# A minibinder against a Bacteroidota TlpA family protein disulfide reductase

The binder covered a surface of this TlpA family reductase formed mostly by loops, with a few helical residues among them. Structures and binding effects were all predicted from computer models, and none was measured.

Target sequence: MRKGIWAGVVGLVWAQPLPSRSWAQIAAHLRAHPDTLYVLNFWSTWCRPCIAELPHLQAAWRQVRDSLPLQVWLISLDFPPDGAKKAAALLRQKGITLPAFWLEEQDPNTWMPQVNPDWQGTIPYTQAGLQGPIHPEAFPSPEAVRAFLLKAWRERSP

Starting binder, 90 residues: MEKELKLGRKMSKEEVKEFIKRKKRIAKKVLGKEPKELYPFFVKDSIFIMIYYDGEYYEFSAEVKTEEEFDREFEEYLRKIKRKLRRRRR

Backbone model:
Amino acid sequence: MRKGIWAGVVGLVWAQPLPSRSWAQIAAHLRAHPDTLYVLNFWSTWCRPCIAELPHLQAAWRQVRDSLPLQVWLISLDFPPDGAKKAAALLRQKGITLPAFWLEEQDPNTWMPQVNPDWQGTIPYTQAGLQGPIHPEAFPSPEAVRAFLLKAWRERSP
Amino acid sequence: MEKELKLGRKMSKEEVKEFIKRKKRIAKKVLGKEPKELYPFFVKDSIFIMIYYDGEYYEFSAEVKTEEEFDREFEEYLRKIKRKLRRRRR
Repeated sequence: MRKGIWAGVVGLVWAQPLPSRSWAQIAAHLRAHPDTLYVLNFWSTWCRPCIAELPHLQAAWRQVRDSLPLQVWLISLDFPPDGAKKAAALLRQKGITLPAFWLEEQDPNTWMPQVNPDWQGTIPYTQAGLQGPIHPEAFPSPEAVRAFLLKAWRERSP
Repeated sequence: MEKELKLGRKMSKEEVKEFIKRKKRIAKKVLGKEPKELYPFFVKDSIFIMIYYDGEYYEFSAEVKTEEEFDREFEEYLRKIKRKLRRRRR
């Protein structure tokens, strides 16, 4: 009479993967918007420390969002064919609402040096803009993220 | 004294290339062909290996220990892939 109605709906509703972007598309966007600092976080659903820091990233961004033209973008490295869906599901489960994209690239030997030639495959990996500061490990707290965001903002021009 | 894979610090670019080469050789030996792509990701105390083989992606990870122990676990994983591929008539 009243329940059991939505048994199939959950599966259908969760068919929405993260929007995909190549690195070239991300980089082009950043170059086209020089007045906004984009802090890029590279992560995956199989990376436990990546998942643990996601709330820290969101909390710190919320502390600065009204005073700085700064965005934090989550770039999922999860593998096809299900990677974009898995990443979206995990972010929803964790209540993470930061802008997120699935990286549509196949060969890390090709795309990773384009992001930063000194990046050797550690994740989580956070980089401010195209050439700003990096943080090649998990942030232990919102305070650590905020310090990084403020440092990156101060250093973005000089 | 220690034969552990490097953790807690970055490998050089050359060390990563040699690591990839060694793991590709293992994968070729077990699977029969060299993977089109193989790349490591370093996550705290673990190494995660992405493999693109015969049109499909495979994921392996293990906590870092000696390379010999890591490779033993990797080979076991690769044998599971091989059995899966045989059932699919590739």

Each design added three script-chosen substitutions to the parent, the best binder so far, and replaced it only if predicted to be better. Substituted residues always belong to the binder.

## 1. R9->L, M11->P, E37->I

Loop residue R9 had no steady contact, while M11 made a backbone hydrogen bond to target Q120. E37, on strand 1, lay against target Q106 and the like-charged D107. These substitutions yielded a much tighter predicted binder, which became the parent.

L9 reached target E137, P11 grazed Q120 and T122, and I37 kept both neighbours. Removing charge repulsion plausibly helped, though no substitution was isolated.

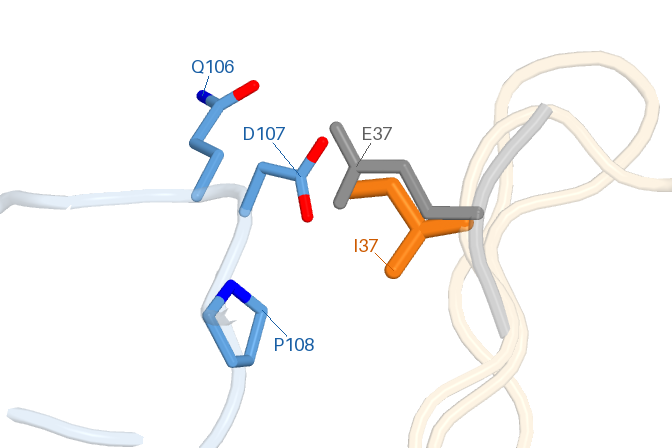
E37->I beside target Q106, D107 and P108, with the old side chain gray, the new one orange and target residues blue. Here and below, any dashes link polar atoms that lie close in one sampled model; a bond that most other predictions lack is treated as absent in the text.

## 2. P11->M, I47->P, V64->G

P11 brushed target Q120 and T122; I47 (strand 2) and V64 (loop) had no steady contact. In this variant, predicted recognition was far poorer than in the parent.

No reliable binding arrangement emerged. Proline lacks a backbone NH and may have disrupted the strand.

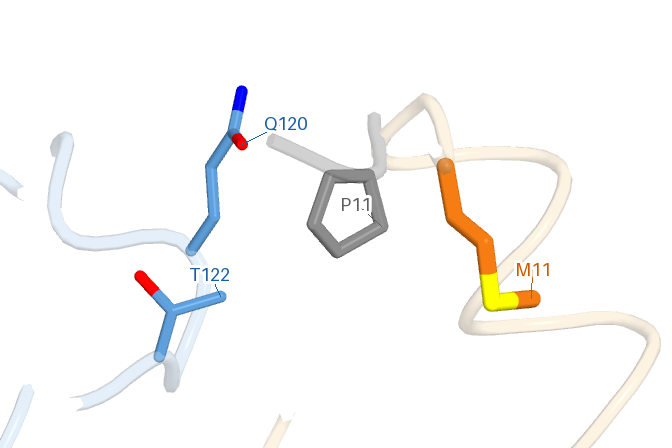
P11->M near target Q120 and T122.

## 3. K10->N, Y57->Q, Y58->G

Loop residue K10 touched target P136. On strand 3, Y57 met target P80 and hydrogen-bonded to Q106, while Y58 made no steady contact. The predicted outcome for binding was a steep decline.

N10 hydrogen-bonded to target T122, but Q57 kept only P80. Glycine at 58 may also have destabilized the sheet.

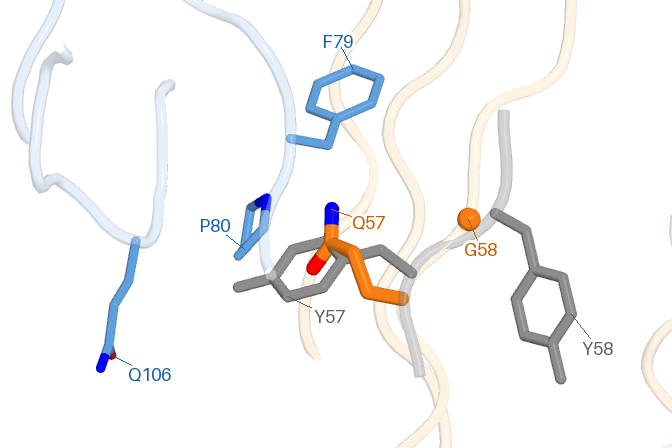
Y57->Q and Y58->G with target F79, P80 and Q106.

## 4. L9->S, I37->E, F48->N

L9 contacted target E137, I37 met Q106 and D107, and F48, on strand 2, rested against W46. These substitutions were predicted to make binding much worse.

S9 lost its contact, and E37 again put negative charge near target D107. N48 still reached W46, but probably covered it less well than a ring.

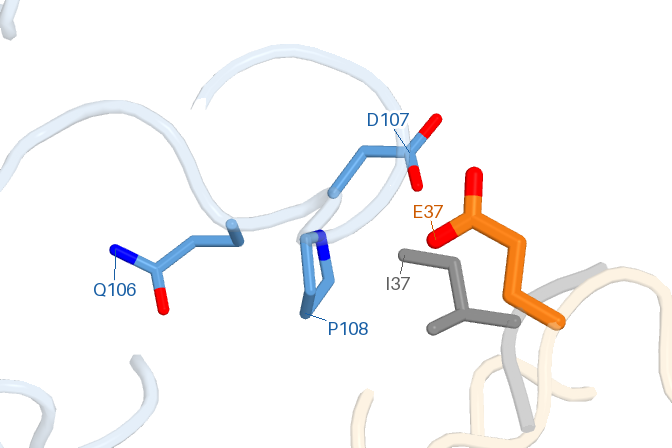
I37->E beside target Q106, D107 and P108.

## 5. F42->Y, F48->L, Y57->M

F42, on strand 1, touched target G121 and T122 and formed backbone hydrogen bonds with G121 and I123. F48 met target W46, and Y57 met P80 and Q106. The substitutions yielded a far looser predicted binder.

Its placement was uncertain. Losing two aromatic rings may have outweighed keeping one at 42.

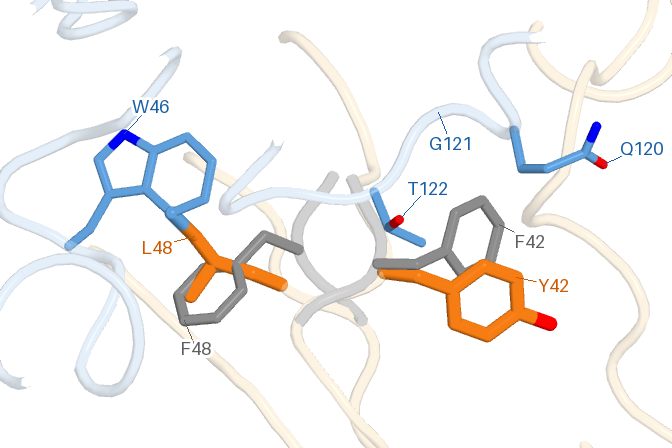
F42->Y and F48->L with target W46, Q120, G121 and T122.

## 6. L9->K, K10->R, F41->R

L9 and K10 touched target E137 and P136. F41, on strand 1, sat among target W46, F79, P108, M112 and G121. Predicted recognition fell far below the parent's.

The binder had no dependable position. Burying arginine's charge in that nonpolar patch would probably be costly.

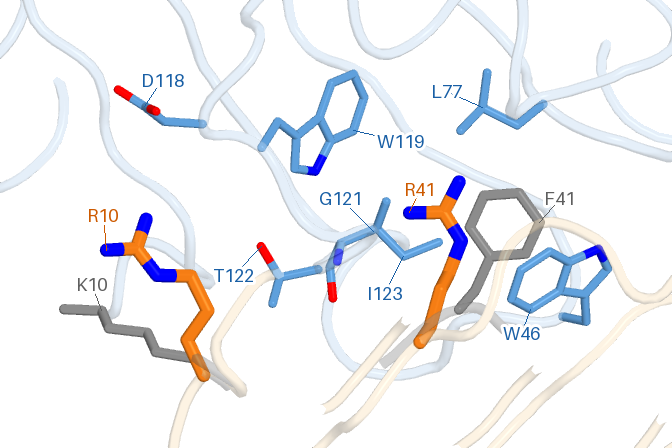
F41->R and K10->R laid onto the parent's pose, with target W46, L77 and D118 through I123.

## 7. K13->T, F41->Q, F48->L

K13, in helix 1, formed a salt bridge with target D118 and touched Q120. Both phenylalanines contacted target W46. The computed outcome was a large decline in binding.

No clear docking was found. The salt bridge and two rings were removed together, so their contributions could not be separated.

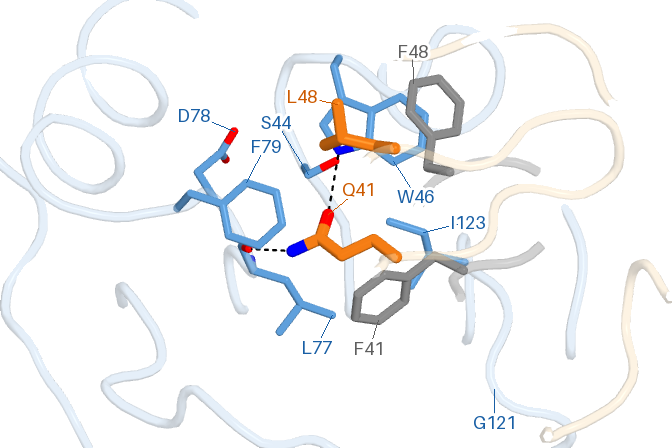
F41->Q and F48->L with target residues including W46, F79 and I123.

## 8. V43->Q, M50->Q, E59->K

V43 (strand 1) met target C47, P49 and I123; M50 (strand 2) met F79 and P108; E59 (strand 3) met F79. The substitutions made expected binding much worse.

The binder shifted. Q43 only skimmed target P49, Q50 touched W46 and F79, and K59 reached W46 but approached the like-charged K86. Polar side chains seemed ill suited to this nonpolar surface.

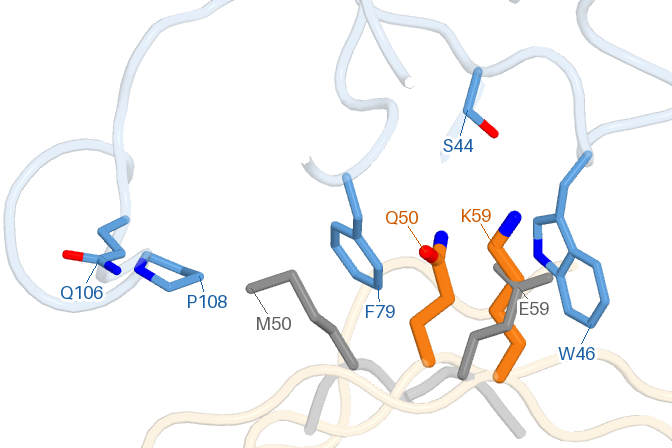
M50->Q and E59->K with target residues including W46, F79 and P108.

## 9. Y39->T, P40->I, F41->L

Along strand 1, Y39 lay against target P108, N109 and M112, P40 grazed G121, and F41 occupied the patch beside W46. These substitutions gave a much looser predicted binder.

Its position was unresolved. Smaller side chains at 39 and 41 may have left the surface underfilled.

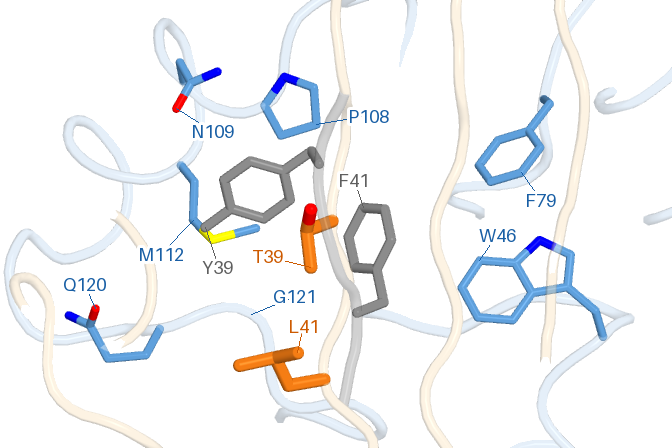
F41->L and Y39->T laid onto the parent's pose, with target residues including W46, P108 and M112.

## 10. L9->V, F41->N, Y58->V

L9 touched target E137, F41 lay between W46 and M112, and Y58 had no steady partner. Modelled recognition was far poorer than the parent's.

The complex could not be modelled reliably. Small, polar asparagine was probably a poor match for F41's nonpolar surroundings.

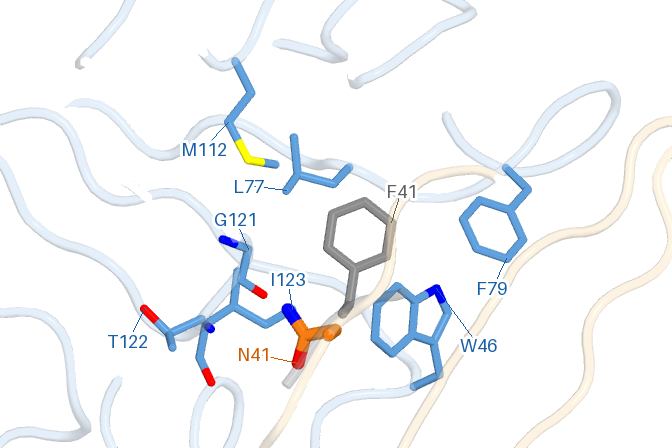
F41->N laid onto the parent's pose, with target residues including W46, F79 and M112.

## 11. Y39->E, F42->L, M50->R

Y39 and M50 both contacted target P108, while F42 ran along G121 to I123. The predicted outcome was a sharp drop in binding.

No trustworthy arrangement appeared. Placing two charges against largely nonpolar residues was a plausible cause.

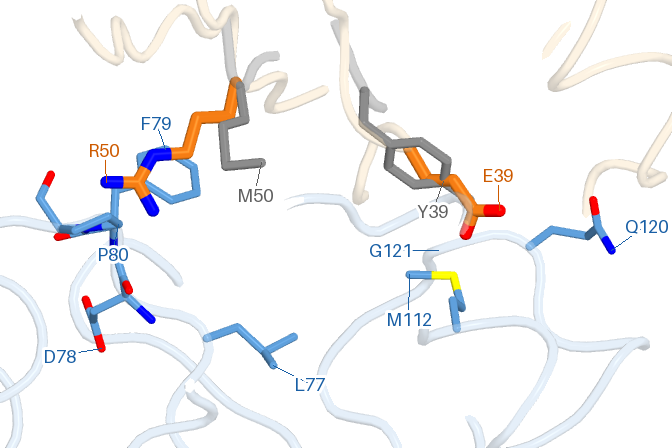
Y39->E and M50->R laid onto the parent's pose, with target residues including F79, P80 and M112.

## 12. F41->L, F42->V, Y57->F

F41 sat beside target W46, F42 lay along G121 and T122, and Y57 hydrogen-bonded to Q106. These substitutions were predicted to make binding far worse.

The docking was uncertain. All three replacements were hydrophobic, suggesting that shape, or Y57's hydroxyl, also mattered.

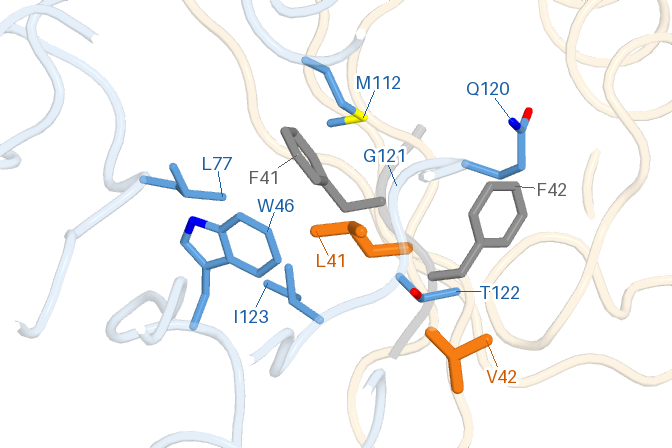
F41->L and F42->V laid onto the parent's pose, with target residues including W46, G121 and T122.

## 13. F41->R, F48->I, Y57->L

F41 and F48 shared target W46, and Y57 touched P80 and Q106. The substitutions yielded a far looser binder in the prediction.

No convincing placement was found. As in every variant lacking F41, losing that ring was a likely contributor, though never tested alone.

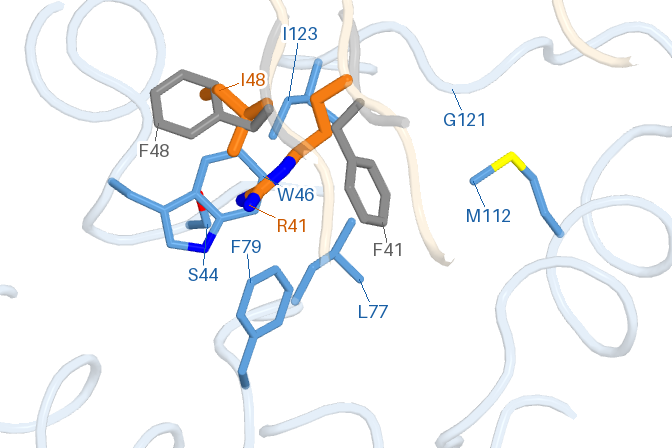
F41->R and F48->I laid onto the parent's pose, with target residues including W46, L77 and F79.

## 14. K23->Q, Y53->H, E59->M

K23 (helix 1) and Y53 (strand 2) made no steady contact, while E59 touched target F79. Predicted recognition improved, and this variant became the parent.

Q23 and H53 also lacked steady contacts, whereas M59 met both target W46 and F79. Binder Y57 gained target F79, and L9 lost E137. An uncharged, flexible side chain plausibly suited the aromatic pair better than glutamate or lysine, although M59 was not isolated.

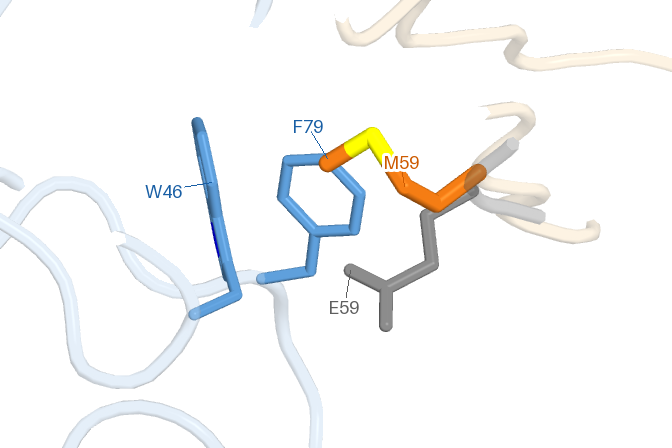
E59->M beside target W46 and F79.

## 15. L38->R, K44->H, F48->Y

L38, on strand 1, made a backbone hydrogen bond to target N109. Loop residue K44 brushed target P49, and F48 met W46. The predicted outcome was a large decline from the parent.

R38 touched target Q106 to P108, and H44 had no steady contact. R38 and Y48 hydrogen-bonded to the backbones of target Q106 and W46, respectively. Binder I37 lost its contacts, perhaps displaced by arginine, but the contacts did not fully explain the drop.

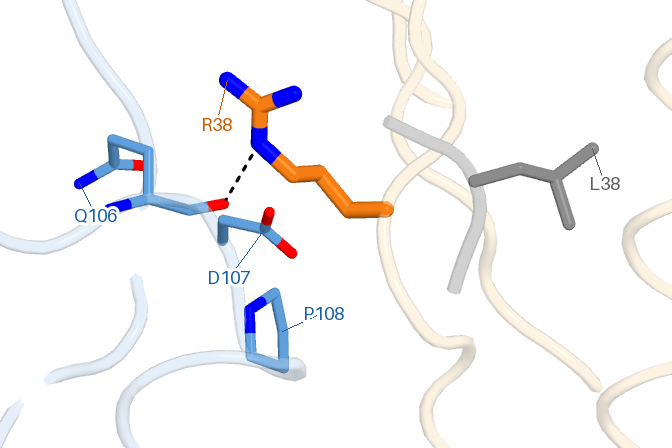
L38->R beside target Q106, D107 and P108.

## What the predictions favored

Design 14 was the best overall, with a confidently modelled interface and far better predicted binding than the start. It carried R9->L, M11->P, K23->Q, E37->I, Y53->H and E59->M.

Final binder: MEKELKLGLKPSKEEVKEFIKRQKRIAKKVLGKEPKILYPFFVKDSIFIMIYHDGEYYMFSAEVKTEEEFDREFEEYLRKIKRKLRRRRR

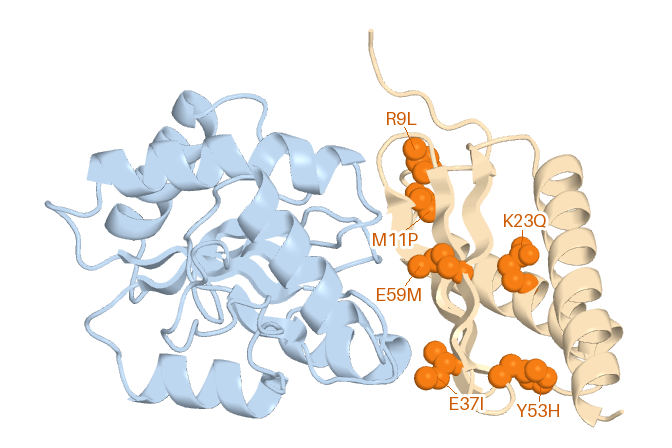
The final complex, target pale blue and binder pale orange, with side chains that differ from the start as orange spheres.

Substitutions always came in threes, so preferences at single positions were inferred. The predictions favored a binder strand anchored by backbone hydrogen bonds from L38 to target N109 and from F42 to target G121 and I123.

They also favored aromatics at binder 39, 41, 42, 48 and 57, covering target W46, F79, P80, P108, M112 and the G121 loop. Nonpolar V43 suited target C47, P49 and I123, while methionines at 50 and 59 suited F79. Uncharged I37 suited the edge beside target D107.

The features to avoid were like charges near target D107 or K86, polar or smaller replacements on the nonpolar patch, and new proline or glycine within the binder's strands.